Changes to a minibinder against elongation factor 1-delta

The target is elongation factor 1-delta, with the sequence: MLISPVSSQAVTVQSVKVENGGDDDDDMDLFGSDEEEDEEAERLKEERIAAYAAKKSKKPALIAKSSILLDVKPWDDETDMSKLEECVRSVVADGLLWGQSKLVPVGYGIKKLQIGCVVEDDKVGTDLLEEEITKFEDYVQSVDVAAFNKI

The starting binder has the sequence: SEKEELLRILLSIVVDMYDEVRNGEISKRELREDYEDARDIFEDLKEEFKGTDDEEIIHELDMIETILAYFKEVLNQ

Predicted complex (target, then binder):
């Protein structure tokens, strides 16, 4: 869906026109658009987001970071998933920030731990995360990168 | 999509702010202004993605929310 916070959105307000007096006479059914309020609010949101984008572009491009989502799978349905999560979160490295997690059913009574993080690209790679997490062999069968995005 | 790009831009901004707060490189006054702007943008993006089942987007929203909560605690000290 192409909803654009783009500048061209300001143009789509077009109505451009035509402004025929507005709301004095409701006989302007073809004119109408309750969307003008929504478009103005959306335009204000886009302006605020653009201001944040400008802040980022003015920062020195110093430290490349990535957002990573990991799927951590246990051996079976009897695995203590709270302990598995403790093990994962016990992995600490400079440039690693853990985020929120959830348990996701994968069938047969088994759940995976899905956990996010942000890493500094030059300090923490997916290889490090996979290697350190799979060391918890009593709990962790495998680790997969479910998503990876530079930010 | 453009909204996904904006989400990642916001995430990048708040993660950078997190580092500044942890390193003592940002004043409370500056953090408060940035926090209020980031929170308002985040609430808009959260509404735009309401009901999504995209795990990647959910994770990024959750990360931003966690960091903003940390900023709020810092500002209340």
């Amino acid at each position: 869906m192409l909803i654009s916070p783009v500048s061209s959105q300001a143009v789509t307000v077009q109505s451009v026109k035509v402004e025929n007096g507005g709301d004095d006479d409701d006989d302007m059914d073809l004119f109408g658009s309750d969307e003008e309020e929504d478009e103005e609010a959306e335009r204000l949101k886009e302006e605020r987001i653009a201001a944040y984008a400008a802040k980022k572009s003015k920062k020195p491009a110093l430290i490349a970071k990535s957002s990573i989502l990991l799927d951590v799978k246990p051996w079976d349905d009897e695995t203590d998933m709270s302990k598995l999560e403790e093990c994962v979160r016990s992995v600490v490295a400079d440039g690693l920030l853990w985020g929120q997690s959830k348990l996701v059913p994968v069938g047969y009574g088994i759940k995976k731990l899905q956990i996010g993080c942000v890493v500094e690209d030059d300090k923490v790679g997916t290889d490090l995360l996979e290697e350190e997490i799979t060391k918890f062999e009593d709990y962790v069968q495998s680790v997969d990168v479910a998503a990876f995005n530079k930010i | 999509s453009e909204k996904e790009e904006l989400l990642r831009i916001l995430l990048s901004i708040v993660v950078d702010m997190y580092d500044e707060v942890r390193n003592g490189e940002i004043s409370k006054r500056e953090l408060r202004e940035d926090y209020e702007d980031a929170r308002d943008i985040f609430e808009d993006l959260k509404e735009e993605f309401k009901g999504t089942d995209d795990e990647e987007i959910i994770h990024e929203l959750d990360m931003i929310e966690t960091i903003l909560a940390y900023f709020k605690e810092v500002l209340n000290q």

All structures are computed, and every binding outcome is a prediction drawn from them, not a measurement.

Design 1 changes D to N at binder position 62, where the aspartate rests against target Q100 and makes a backbone hydrogen bond to it. Against the starting binder, predicted binding is a tie. N62 keeps both interactions and adds a hydrogen bond to target Q100, so the charge seems dispensable. The starting binder remains the working design.

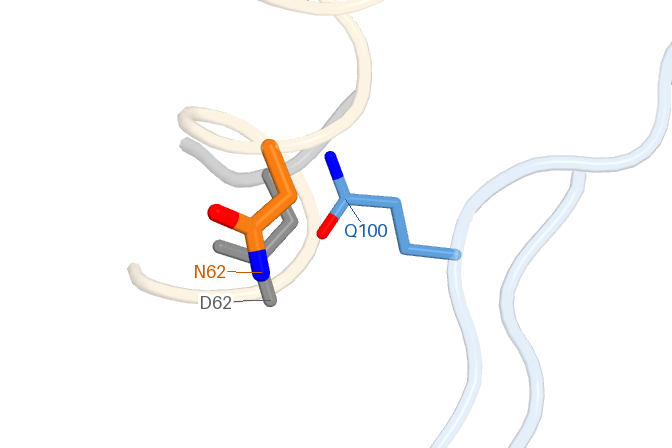
D to N at position 62 beside target Q100, with the old side chain gray, the new one orange and the target blue. These views use one predicted model apiece and draw its polar contacts as dashes; some don't hold up in repeat predictions, and the text doesn't count them.

Design 2 changes E to M at position 2 and L to I at position 6. E2 has no stable contact, while L6 lies against target I49. The predicted effect on binding is neutral, and neither change is kept. Both new residues reach target E46, and I6 still covers target I49, suggesting that either aliphatic side chain serves there.

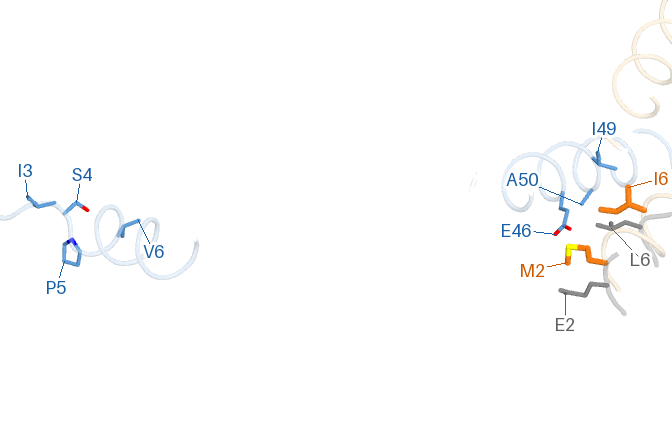
E to M at position 2 and L to I at position 6, near target E46, I49 and A50.

Design 3 changes E to L at position 55 and M to K at position 63. E55 hydrogen-bonds to target Q114, and M63 nestles among target L97, G99, C117 and V118. Predicted affinity falls sharply, and the pair is dropped. The binder can no longer be placed reliably. Burying a charge in a nonpolar patch is the likely cause, though position 55 may contribute.

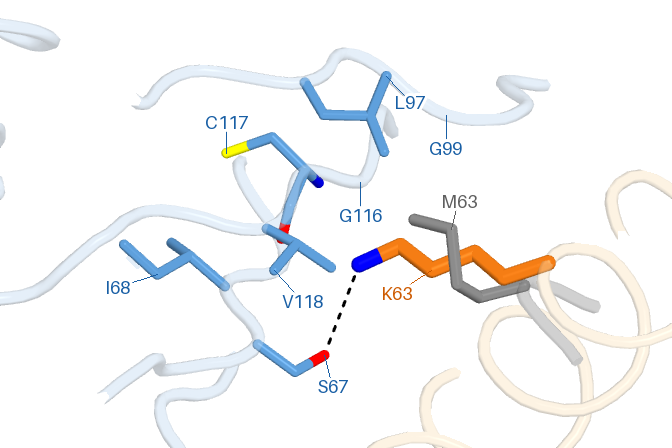
M to K at position 63, among target L97, G99, C117 and V118.

Design 4 changes S to Q at position 12, which touches target I151, and E to I at position 33, which has no lasting contact. In predicted binding, the advantage goes to the working design. Q12 adds a hydrogen bond to the backbone of target I151, and I33 stays off the target. These contacts do not explain the loss.

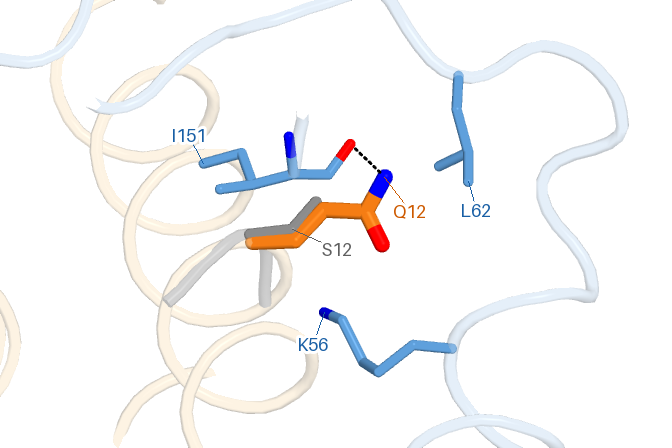
S to Q at position 12, near target K56, L62 and I151.

Design 5 changes I to V at position 67, which grazes target L97. The effect on modelled binding is positive, and this becomes the working design. V67 also only grazes that leucine, but binder E48 gains a salt bridge to target K45 and binder H59 meets target I68. The smaller side chain may let the third helix settle better.

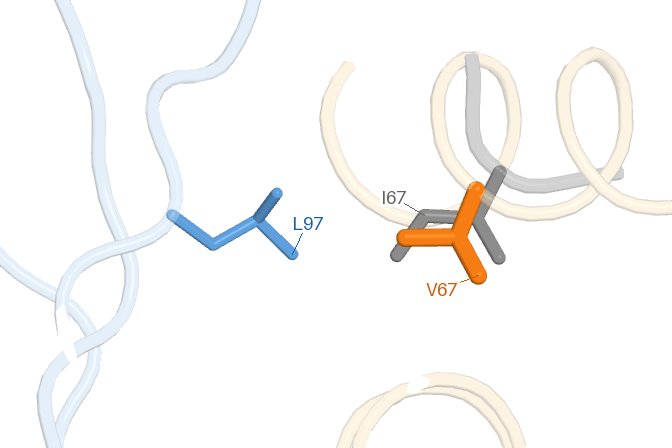
I to V at position 67, beside target L97.

Design 6 changes V to W at position 15 and D to G at position 44. V15 sits against target K65 and V118, while D44 touches target K45 and forms a salt bridge with target R48. Predicted affinity drops steeply, and both changes are discarded. No dependable complex emerges. Tryptophan may be too bulky, and glycine removes a charge pair and tends to weaken helices, so either could be responsible.

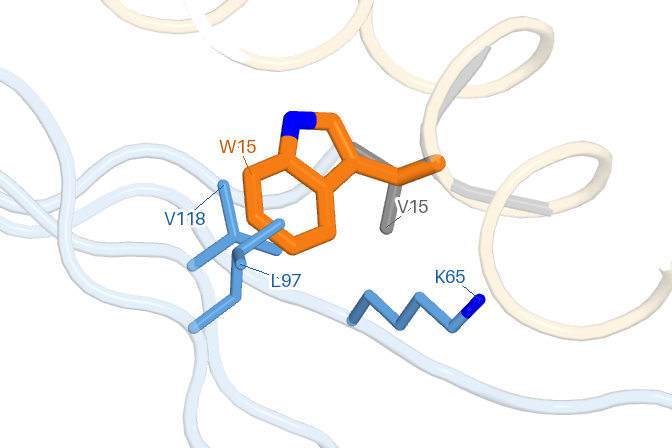
V to W at position 15, overlaid on the earlier pose near target K65, L97 and V118.

Design 7 changes E to N at position 2 and D to L at position 40. E2 lies near the like-charged target E46, and D40 brushes target R48. The predicted comparison with the working design is a tie, so neither is adopted. Neither new residue holds a contact, which suggests that both positions are peripheral.

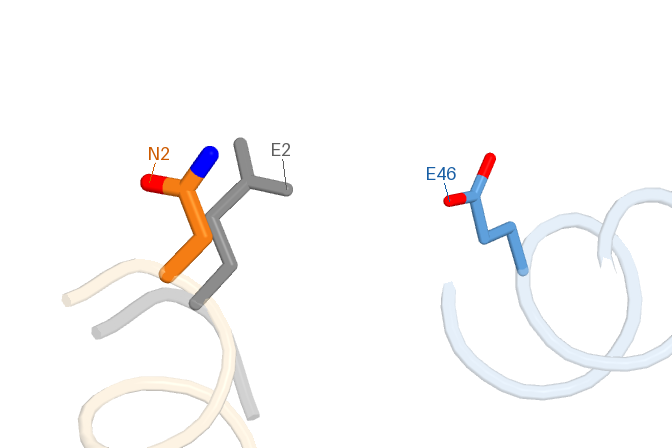
E to N at position 2, near target E46.

Design 8 changes E to A at position 2 and D to E at position 40, the same neighbours of target E46 and R48. The computed effect on binding is neutral, and the working design stands. E40 forms a salt bridge with target R48, as does binder D37 with target K55. Such pairs may add little because water competes for the charges.

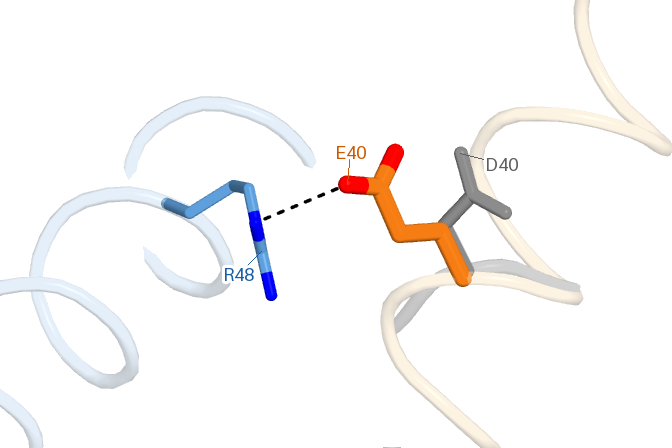
D to E at position 40, beside target R48.

Design 9 changes E to K at position 2, near target E46, and E to R at position 60, which hydrogen-bonds to target S67. Predicted affinity goes down, and the pair is rejected. K2 only skims target E46, R60 finds no stable partner, and other binder residues lose contacts with target Q114, N149 and I151. Earlier tolerance at position 2 points toward R60, though it is not tested alone.

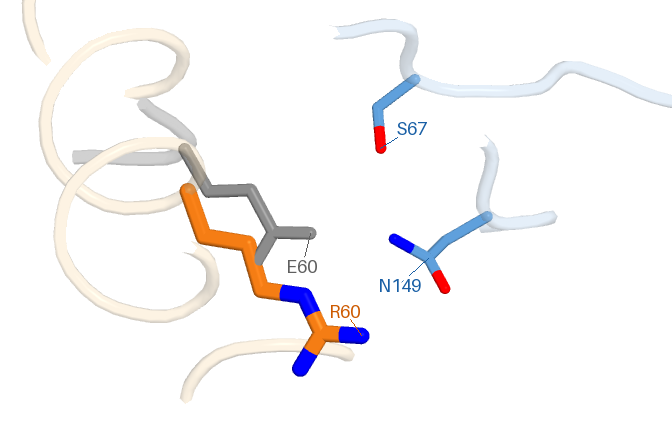
E to R at position 60, near target S67 and N149.

Design 10 changes M to I at position 17, which lightly touches target Y52, and F to Y at position 42, which has no persistent contact. The predicted binding advantage goes to the variant, which becomes the working design. I17 brushes target Y52 and K56, and Y42 stays clear. The contacts leave the gain unexplained, although packing within the binder may play a part.

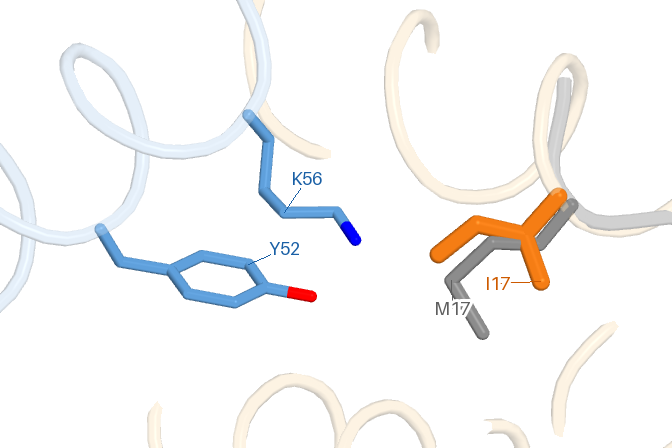
M to I at position 17, near target Y52 and K56.

Design 11 changes L to Y at position 45, which rests on target I49. The expected effect on binding is neutral, and leucine stays. Y45 covers target K45 as well as I49, and binder L10 meets target Y52, but binder K3 loses its salt bridge to target E42. These gains and losses may cancel.

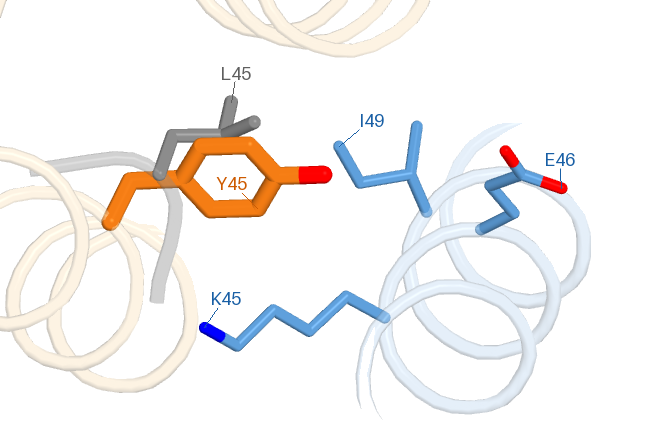
L to Y at position 45, near target K45, E46 and I49.

Design 12 changes E to D at position 20 and H to L at position 59. E20 has no regular partner, while H59 lies on target I68, L69 and G116 and hydrogen-bonds to the I68 backbone. Predicted affinity goes up, and both changes enter the working design. L59 gives up that bond but covers the same residues plus target S67, while D20 stays off the target. This largely nonpolar strand surface probably suits leucine, though the changes are not separated.

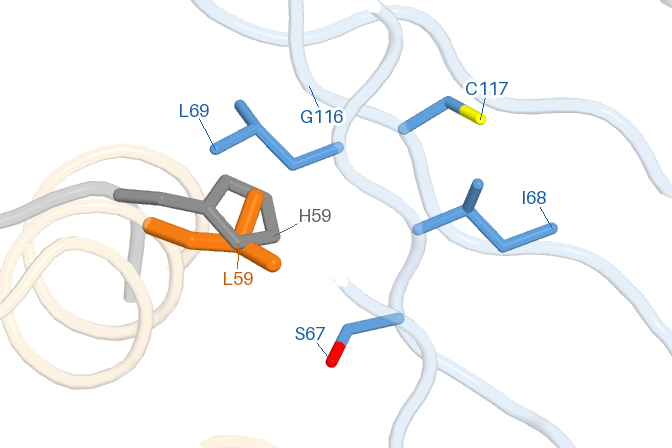
H to L at position 59, against target S67, I68, L69 and G116.

Design 13 changes L to K at position 10, which grazes target Y52, and I to L at position 41, which sits against target I49 and Y52. The working design keeps the advantage in predicted binding. The binder shifts, with K10 leaning on target Y52, L41 out of stable contact, and binder K3 parting from target E46. Isoleucine's shape may matter on this helix, or the lysine may drive the shift.

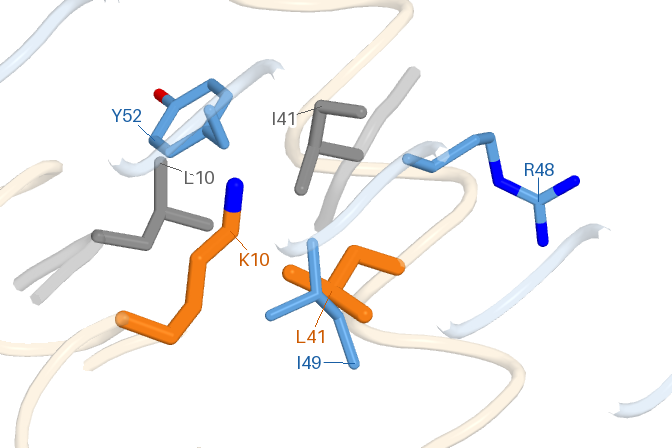
L to K at position 10 and I to L at position 41, near target R48, I49 and Y52.

Design 14 changes D to Q at position 62, which touches target Q100 and makes a backbone hydrogen bond to it. The predicted effect on binding is strongly negative, and aspartate stays. Q62 preserves both interactions, while binder K3 and I9 lose target E46 and A53, respectively, and other contacts appear. The local contacts do not account for so large a loss, and the tie with asparagine argues against charge alone.

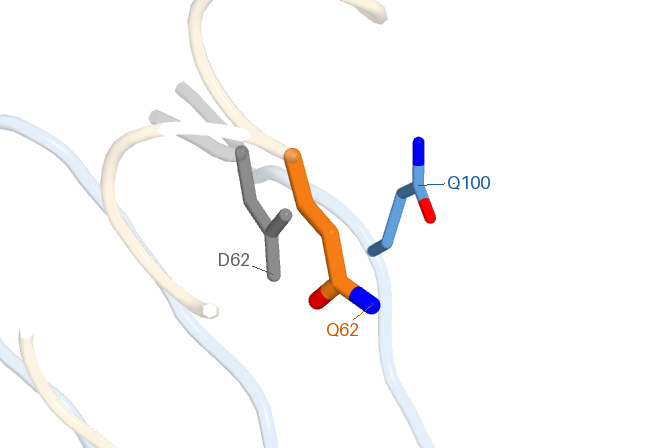
D to Q at position 62, beside target Q100.

Design 15 changes D to Y at position 37, which rests on target Y52, and L to Y at position 59, which covers target S67, I68, L69 and G116. Predicted affinity is far lower, and neither change is retained. Y37 additionally reaches target R48, while Y59 hydrogen-bonds to target S67 but leaves G116. The first helix also loses contacts with target A53, K56 and K65. Tyrosine may be too large at position 59, although Y37 could share the blame.

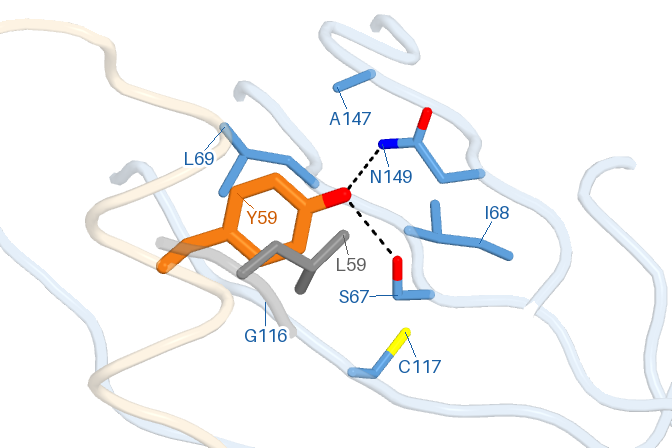
L to Y at position 59, near target S67, I68, L69 and G116.

Design 16 changes D to M at position 62, which contacts target Q100, and T to V at position 66, which lies on target G99. Modelled binding ties with the working design, which is retained. M62 has a backbone hydrogen bond with target Q100 and spreads onto target S101, K102 and Q114, while V66 touches target G99 and Q100. Binder R8 loses target N149 and I151, possibly offsetting the added contact.

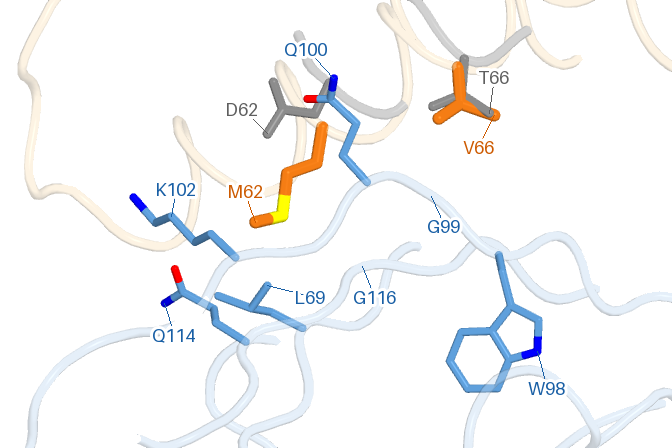
D to M at position 62 and T to V at position 66, near target G99, Q100, K102 and Q114.

The best overall is design 12, which is predicted to bind far better than the start and has a confidently modelled interface. It carries M to I at position 17, E to D at position 20, F to Y at position 42, H to L at position 59 and I to V at position 67.

Its sequence is: SEKEELLRILLSIVVDIYDDVRNGEISKRELREDYEDARDIYEDLKEEFKGTDDEEIILELDMIETVLAYFKEVLNQ

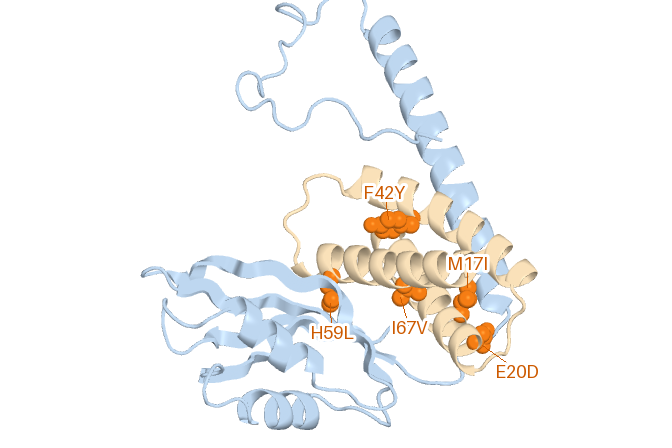
The final complex, with the target pale blue, the binder pale orange and the side chains that differ from the start as orange spheres.

The predictions favor a binder that covers two largely nonpolar surfaces. On the target's strands, they favor medium-sized hydrophobic side chains: binder L59 over target I68, L69 and G116, M63 over target L97 and V118, and a compact V15 against target V118, with valine preferred to isoleucine at the edge position 67. On the target's helix, aliphatic binder residues L6, I9, I13, I41 and L45 cover target I49, Y52 and A53. Around these patches, acidic binder D16 and D19 pair with target K65, D44 pairs with target R48, and position 62 holds target Q100.

The predictions favor keeping the pairs I17 with Y42 and D20 with L59, and they show little return from extra peripheral salt bridges. They disfavor glutamine at position 62, although asparagine ties there, as does methionine alongside V66. Less certainly, because each comes with a second change, they argue against lysine at 63, bulky aromatics at 15 or 59, glycine at 44, arginine at 60, glutamine at 12, and lysine at 10 with leucine at 41.